Biochemist: The target is the major tail protein: MKDYTYTIEVKGKTKKKTVLTFFYKGEKFGTRTSTKPPEAFEAYAVVEEPGQAPGILAVGKIKTCEQNTREMNNFYSRTGRQEKAFTILLK

The starting minibinder is: SFDLENINLDDLSKKELKELRKEIKAMVRELAAKAGIENPSDDEAHSVVRGAREEARAQGDKKGDRKLRALMYVLNFVERQEKRSQ

In silico complex, binder last:
Amino acid sequence: MKDYTYTIEVKGKTKKKTVLTFFYKGEKFGTRTSTKPPEAFEAYAVVEEPGQAPGILAVGKIKTCEQNTREMNNFYSRTGRQEKAFTILLK
Amino acid sequence: SFDLENINLDDLSKKELKELRKEIKAMVRELAAKAGIENPSDDEAHSVVRGAREEARAQGDKKGDRKLRALMYVLNFVERQEKRSQ
Repeated sequence: MKDYTYTIEVKGKTKKKTVLTFFYKGEKFGTRTSTKPPEAFEAYAVVEEPGQAPGILAVGKIKTCEQNTREMNNFYSRTGRQEKAFTILLK
Repeated sequence: SFDLENINLDDLSKKELKELRKEIKAMVRELAAKAGIENPSDDEAHSVVRGAREEARAQGDKKGDRKLRALMYVLNFVERQEKRSQ
């Protein structure tokens, strides 16, 4: 997804925390903070809703993101909604 | 309690997942009761949360809509966890 970008930064001196920041077309739409190291994060999932900034559905392991994406899209499909979820790999 | 807008689902222990499921079910049950539904199915649960979101948007309650959006995302996750335990 070329419109989605992110940054990963380790912050803190004593209690280090990983901060992920997410952008859509250059505009920040969310952050997540975790005590896990940056290597623990493999993917994130977003939902695109008409007329709204994207929502963060999940951040972490690929399997978690992919399952959340499938379940959310199953709901949208069953209910005839136009919303759509995507899993995006972190490099 | 959990901050649904900032939760990292992969960071949760088994104990925290159990507590999350209980909290999510309580929230959905409260919304369903307002719609006259006592024991919502999975589809009814999603419809009730969506209905609450539509009401929040109609009233211009952007903060409420964002929180309910987060609830819908976490509800999808909790339902997946329940299927694995059956």

Structural biologist: All structures and effects here are a model's predictions, plausible but not confirmed by measurement.

Biochemist: What does the binder mutation D11T do?

Structural biologist: D11, in a loop, hydrogen-bonds to target S34 and forms a salt bridge with target K36. With threonine, predicted affinity decreases sharply, and no reliable pose emerges. The site probably needs the carboxylate.

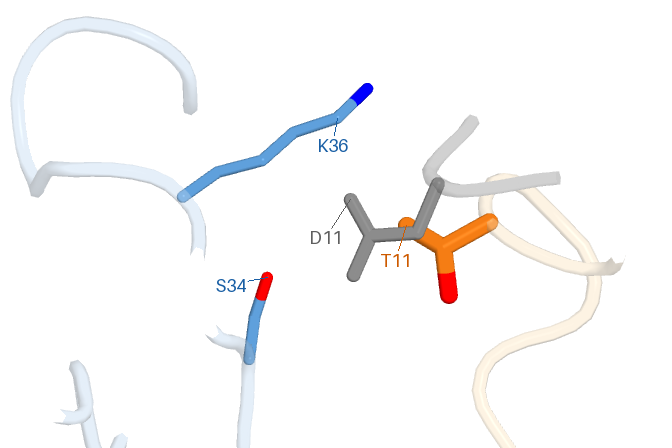
D11T beside target S34 and K36, with the old side chain gray, the new one orange and target residues blue. These views use one predicted model apiece and draw its polar contacts as dashes; a bond that most other predictions lack is treated as absent in the text.

Biochemist: And R53Y?

Structural biologist: R53, on helix 2, makes a salt bridge with target E49. This design is far less likely to bind, by the model. Its placement is uncertain, perhaps because tyrosine cannot replace the charge pairing.

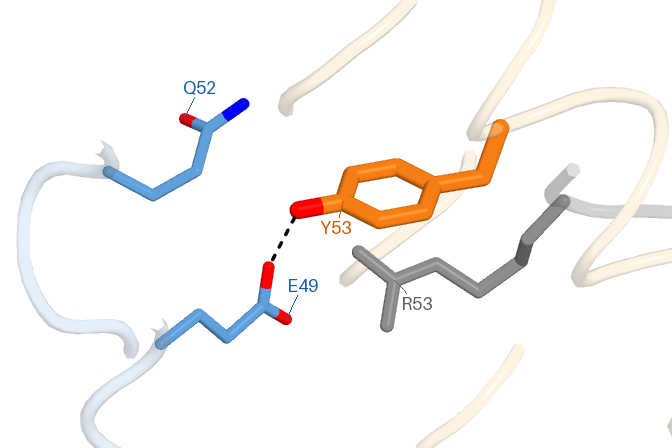
R53Y with target E49 and Q52.

Biochemist: What about E5R/Y73W?

Structural biologist: Loop residue E5 hydrogen-bonds through its backbone to target R32. Y73, on helix 3, lies against target V47, G55, I56, L57 and M72 and hydrogen-bonds to E49. The pair is expected to hurt badly, leaving no dependable complex. Tryptophan may be too bulky, or arginine may repel R32.

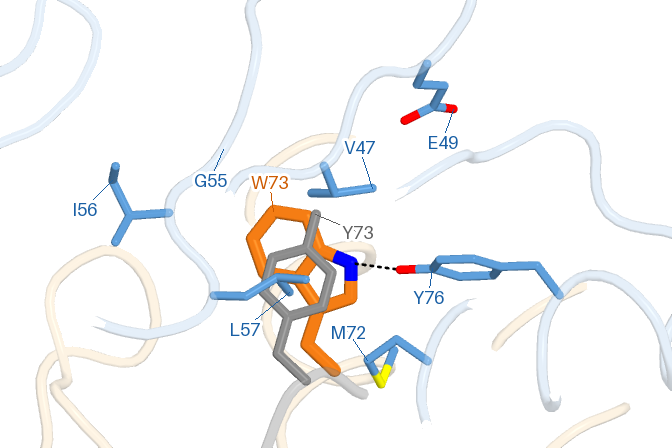
Y73W among target V47, E49, G55, I56, L57, M72 and Y76.

Biochemist: How does K83R fare?

Structural biologist: K83, on helix 3, has no lasting target contact. Predicted affinity is about unchanged. Arginine gains a salt bridge with target E71, possibly too exposed to add much.

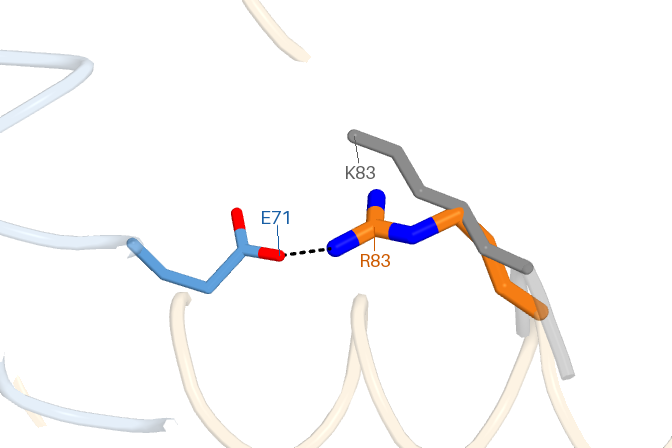
K83R with target E71.

Biochemist: And D11E/D43T?

Structural biologist: D11 holds target S34 and K36, while D43, on helix 2, pairs with target R78. Predicted affinity holds steady. Glutamate keeps the S34 hydrogen bond, and binder R80 gains a salt bridge with target E71. The bridges to K36 and R78 disappear, so they seem dispensable in this combination.

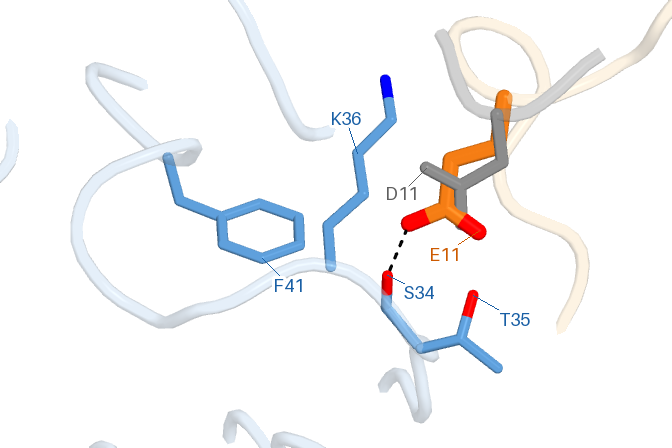
D11E with target S34, T35, K36 and F41.

Biochemist: What happens with D43R?

Structural biologist: This replaces the acid facing target R78, and predicted affinity drops steeply. The model finds no convincing pose. Since threonine is tolerated alongside D11E, repulsion between arginines is a likelier cause than the missing bridge.

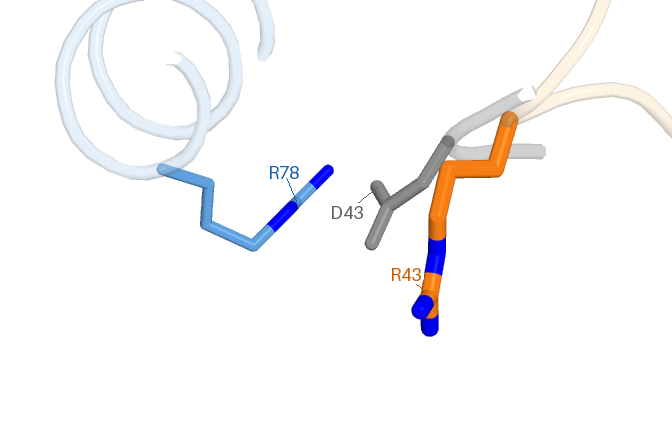
D43R with target R78.

Biochemist: And R50E?

Structural biologist: R50, on helix 2, sits near the similarly charged target R81. Predicted affinity increases, and this becomes the parent sequence. E50 rests against target F75 and R81 and forms a salt bridge with R81, as binder E54 now does. Turning repulsion into attraction apparently outweighs having target E83 nearby.

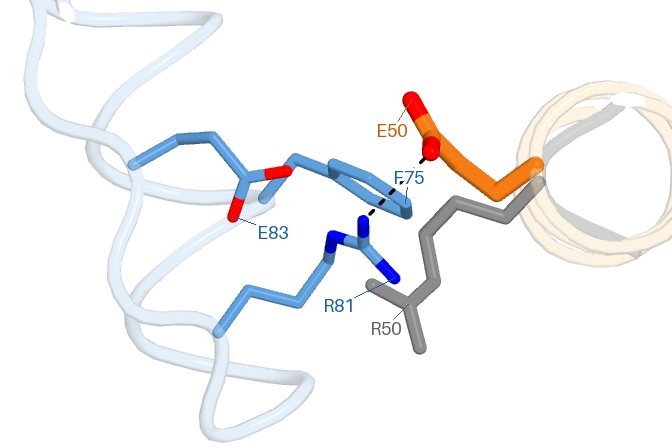
R50E with target F75, R81 and E83.

Biochemist: What does I7Y/D10R do?

Structural biologist: These loop residues make backbone hydrogen bonds, I7 to target R32 and D10 to target K36. The design is less likely to bind, by the model. The pose changes, with Y7 disengaged and R10 just grazing target R81. Either mutation could be unseating the loop.

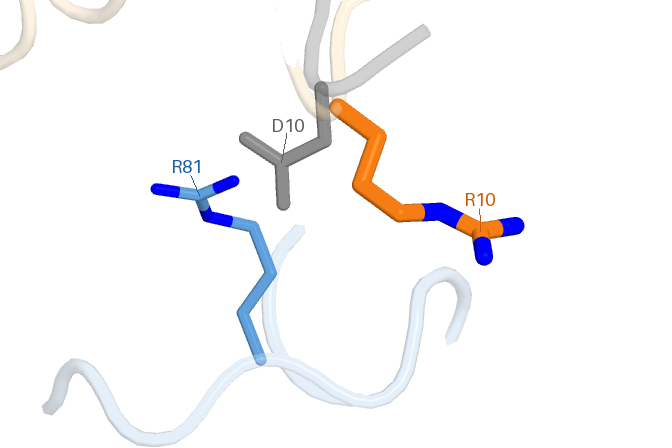
D10R near target R81, with the old binder laid onto the new pose.

Biochemist: How about D11L?

Structural biologist: In the parent sequence, D11 hydrogen-bonds to target S34 and the T35 backbone. Leucine is expected to hurt greatly. It touches target S34 and K36, but its side chain cannot hydrogen-bond, which again suggests that an acid belongs here.

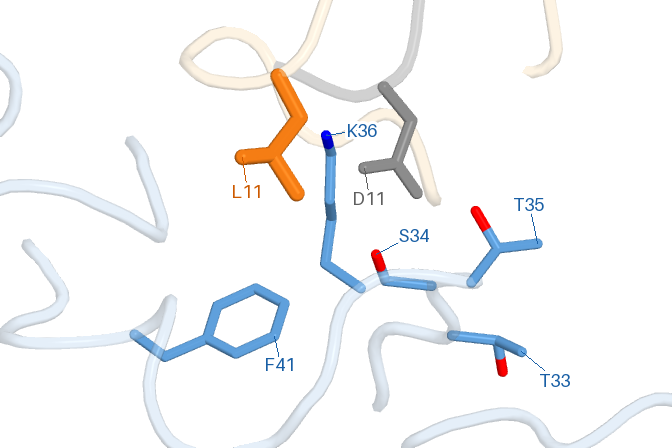
D11L with target T33, S34, T35, K36 and F41.

Biochemist: And I7L?

Structural biologist: I7 has that backbone bond to target R32. The swap makes little difference to predicted affinity. Leucine only brushes R32, but binder N8 gains a hydrogen bond to the target's T33 backbone, which may compensate.

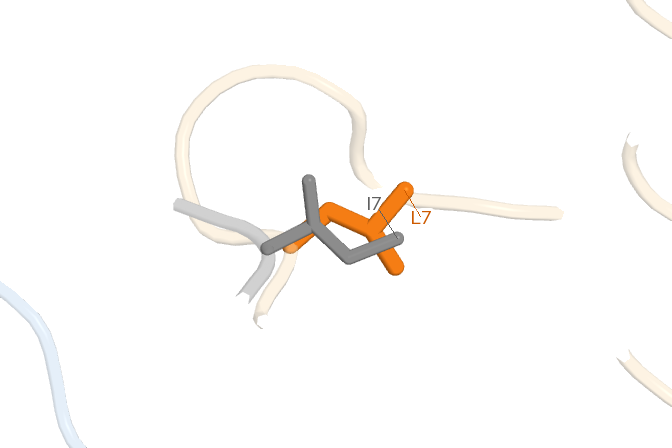
I7L, with no target residue close enough to draw.

Biochemist: What about Y73K?

Structural biologist: Y73 covers the target patch around V47 and L57. Predicted affinity falls sharply, and the binder has no settled position. A flexible, charged lysine probably suits this largely nonpolar surface poorly.

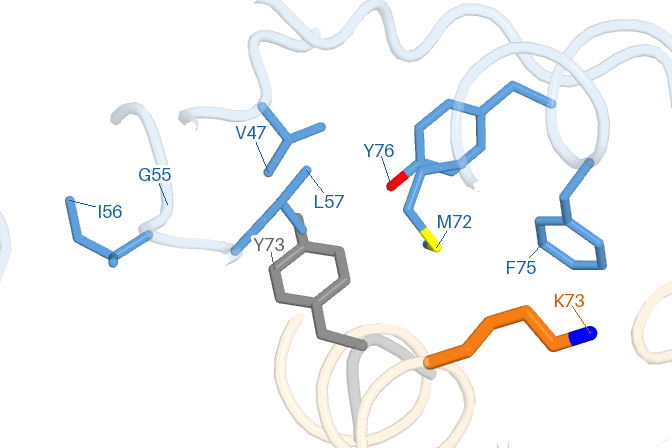
Y73K among target V47, G55, I56, L57, M72, F75 and Y76.

Biochemist: And D11Y/E50D?

Structural biologist: D11 bonds to target S34 and T35, and E50 pairs with target R81. By the model, binding becomes much less likely, with no trustworthy pose. Losing the acid at position 11 could suffice, so the shorter acid at 50 cannot be judged.

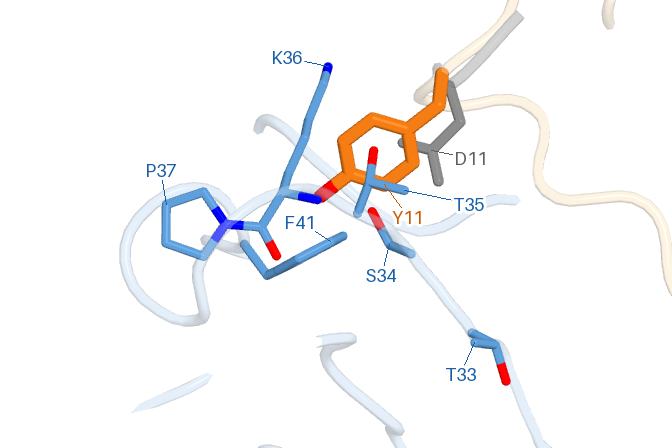
D11Y laid onto the earlier design's pose, with target T33, S34, T35, K36, P37 and F41.

Biochemist: What does N8V do?

Structural biologist: N8, in the loop, only skims target T33, S34, F41 and V59. Predicted affinity increases greatly, so N8V joins R50E in the parent sequence. Valine nestles against target R32 and V59, while binder D10 regains hydrogen bonds to target K61 and T64. A compact nonpolar group probably seats the loop better.

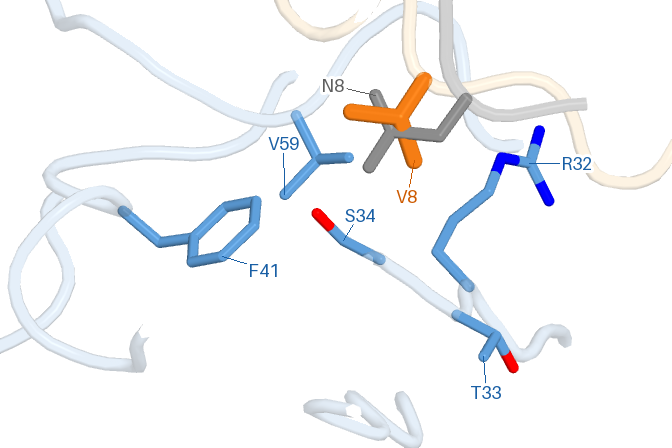
N8V with target R32, T33, S34, F41 and V59.

Biochemist: And R69K?

Structural biologist: R69, on helix 3, pairs with target E49 and hydrogen-bonds to the target's A53 backbone. Lysine is expected to hurt. It makes only glancing contacts there, suggesting that arginine's reach and hydrogen-bonding geometry matter beyond its charge.

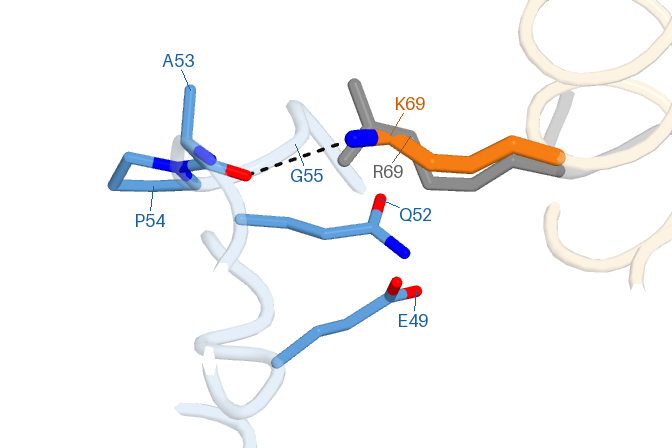
R69K with target E49, Q52, A53, P54 and G55.

Biochemist: How does E5Y/M72W fare?

Structural biologist: E5's backbone bonds to target R32, and binder M72, on helix 3, leans on the target's M72 and F75. Predicted affinity decreases. Those contacts survive, but binder V8 loses target V59, and binder N76 loses its bond to target N68. Added bulk at either site may shift the fit.

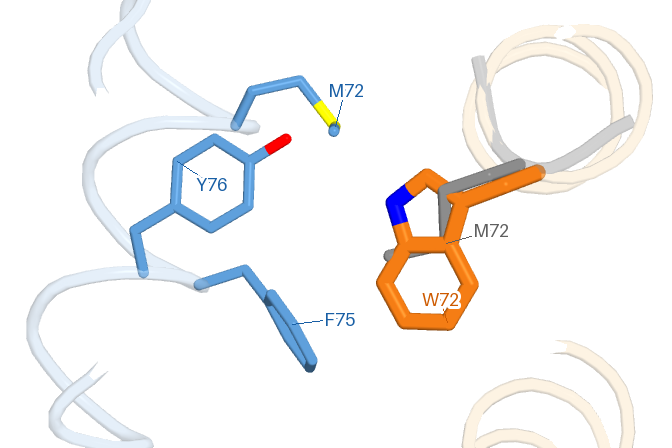
Binder M72W with target M72, F75 and Y76.

Biochemist: And M72A/Y73V?

Structural biologist: Together these binder residues cover the target's nonpolar surface, including V47, L57, M72 and F75. The design is far less likely to bind, by the model. Alanine scarcely reaches target M72, and valine retains only L57, so lost packing is the probable cause.

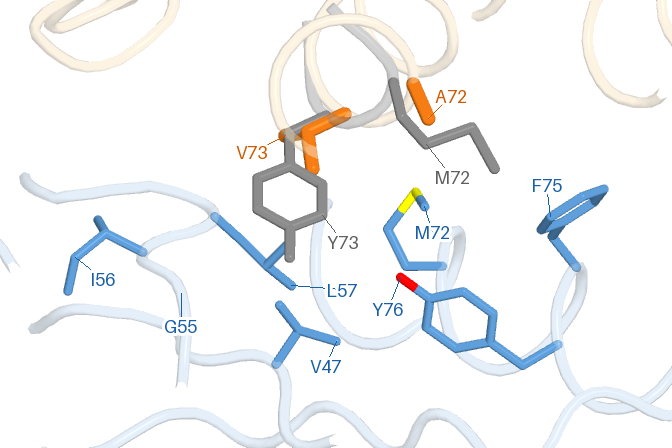
Binder M72A/Y73V with target V47, G55, I56, L57, M72, F75 and Y76.

Biochemist: What about H46Y?

Structural biologist: H46, on helix 2, rests on target F75. The mutation is expected to be neutral. Tyrosine makes the same contact, so either ring seems adequate.

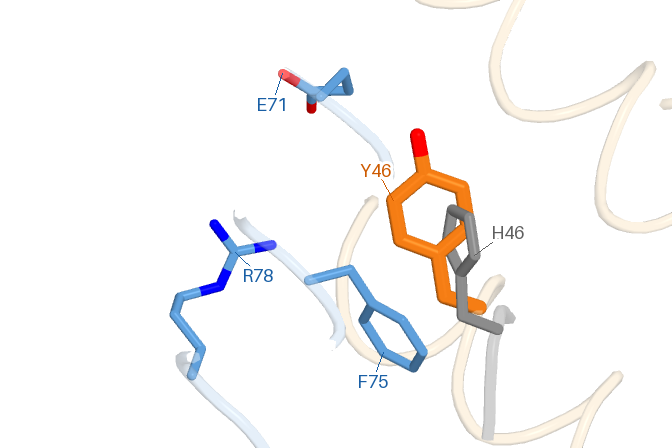
H46Y with target E71, F75 and R78.

Biochemist: And I7A?

Structural biologist: I7 meets target R32 through its backbone. With alanine, predicted affinity goes down. That bond persists, but binder V8 loses target V59 and binder D10 loses target K36. Since leucine is tolerated, a larger aliphatic side chain may help shape the loop.

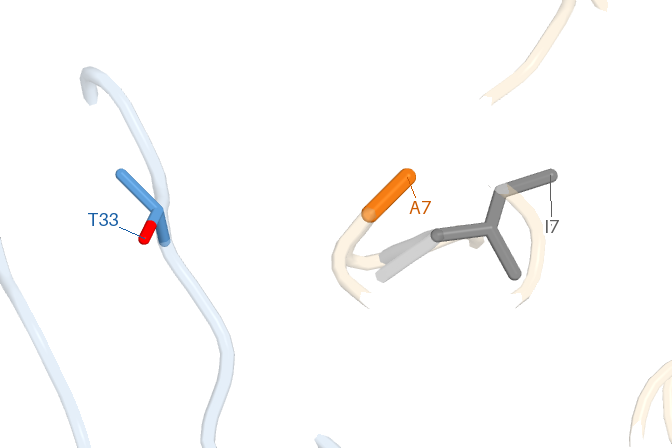
I7A with target T33.

Biochemist: What does D65S/R80N do?

Structural biologist: Both lie on helix 3. D65 hardly reaches target Q52, while R80 hydrogen-bonds to target Q67 and pairs with target E71. The combination is expected to help greatly and is carried forward. S65 has no stable contact, and N80 lies against E71. Binder R69 and N76 gain hydrogen bonds to the target backbone at V47 and E71, respectively, and binder R84 meets Q67, although Y73 loses its bond to target E49. The helix may settle better, but neither mutation can be credited alone.

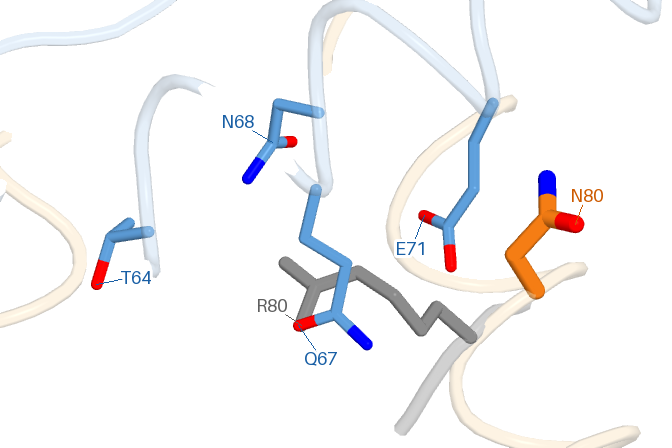
R80N with target T64, Q67, N68 and E71.

Biochemist: Which design is best overall?

Structural biologist: N8V/R50E/D65S/R80N, with predicted affinity far above the start: SFDLENIVLDDLSKKELKELRKEIKAMVRELAAKAGIENPSDDEAHSVVEGAREEARAQGDKKGSRKLRALMYVLNFVENQEKRSQ

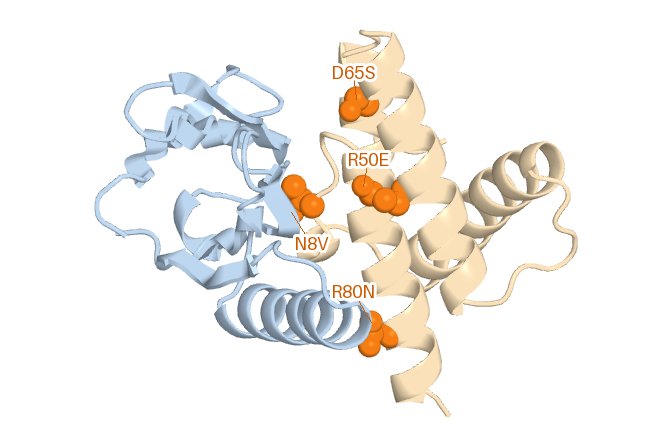
The final complex, with the target pale blue, the binder pale orange and side chains that differ from the start as orange spheres.

Biochemist: So what does this target want from a binder?

Structural biologist: The predictions favor a loop hydrogen-bonded along target R32 to K36, with isoleucine or leucine at binder position 7, valine at 8 against target V59, and an acid at 11 for target S34. On helix 2, they favor a ring at 46 against target F75, glutamate at 50 facing target R81, and arginine at 53 facing target E49. On helix 3, binder R69 reaches the target backbone, while M72 and Y73 cover the nonpolar patch. Serine at 65 and asparagine at 80 are favored as a pair.

The predictions argue against putting positive charge at 43 or 50, opposite the target's arginines, removing the acid at 11, putting lysine at 73, or shrinking 72 and 73 together. Tryptophan at either of those last positions also looks unfavorable, though it appears only alongside another mutation.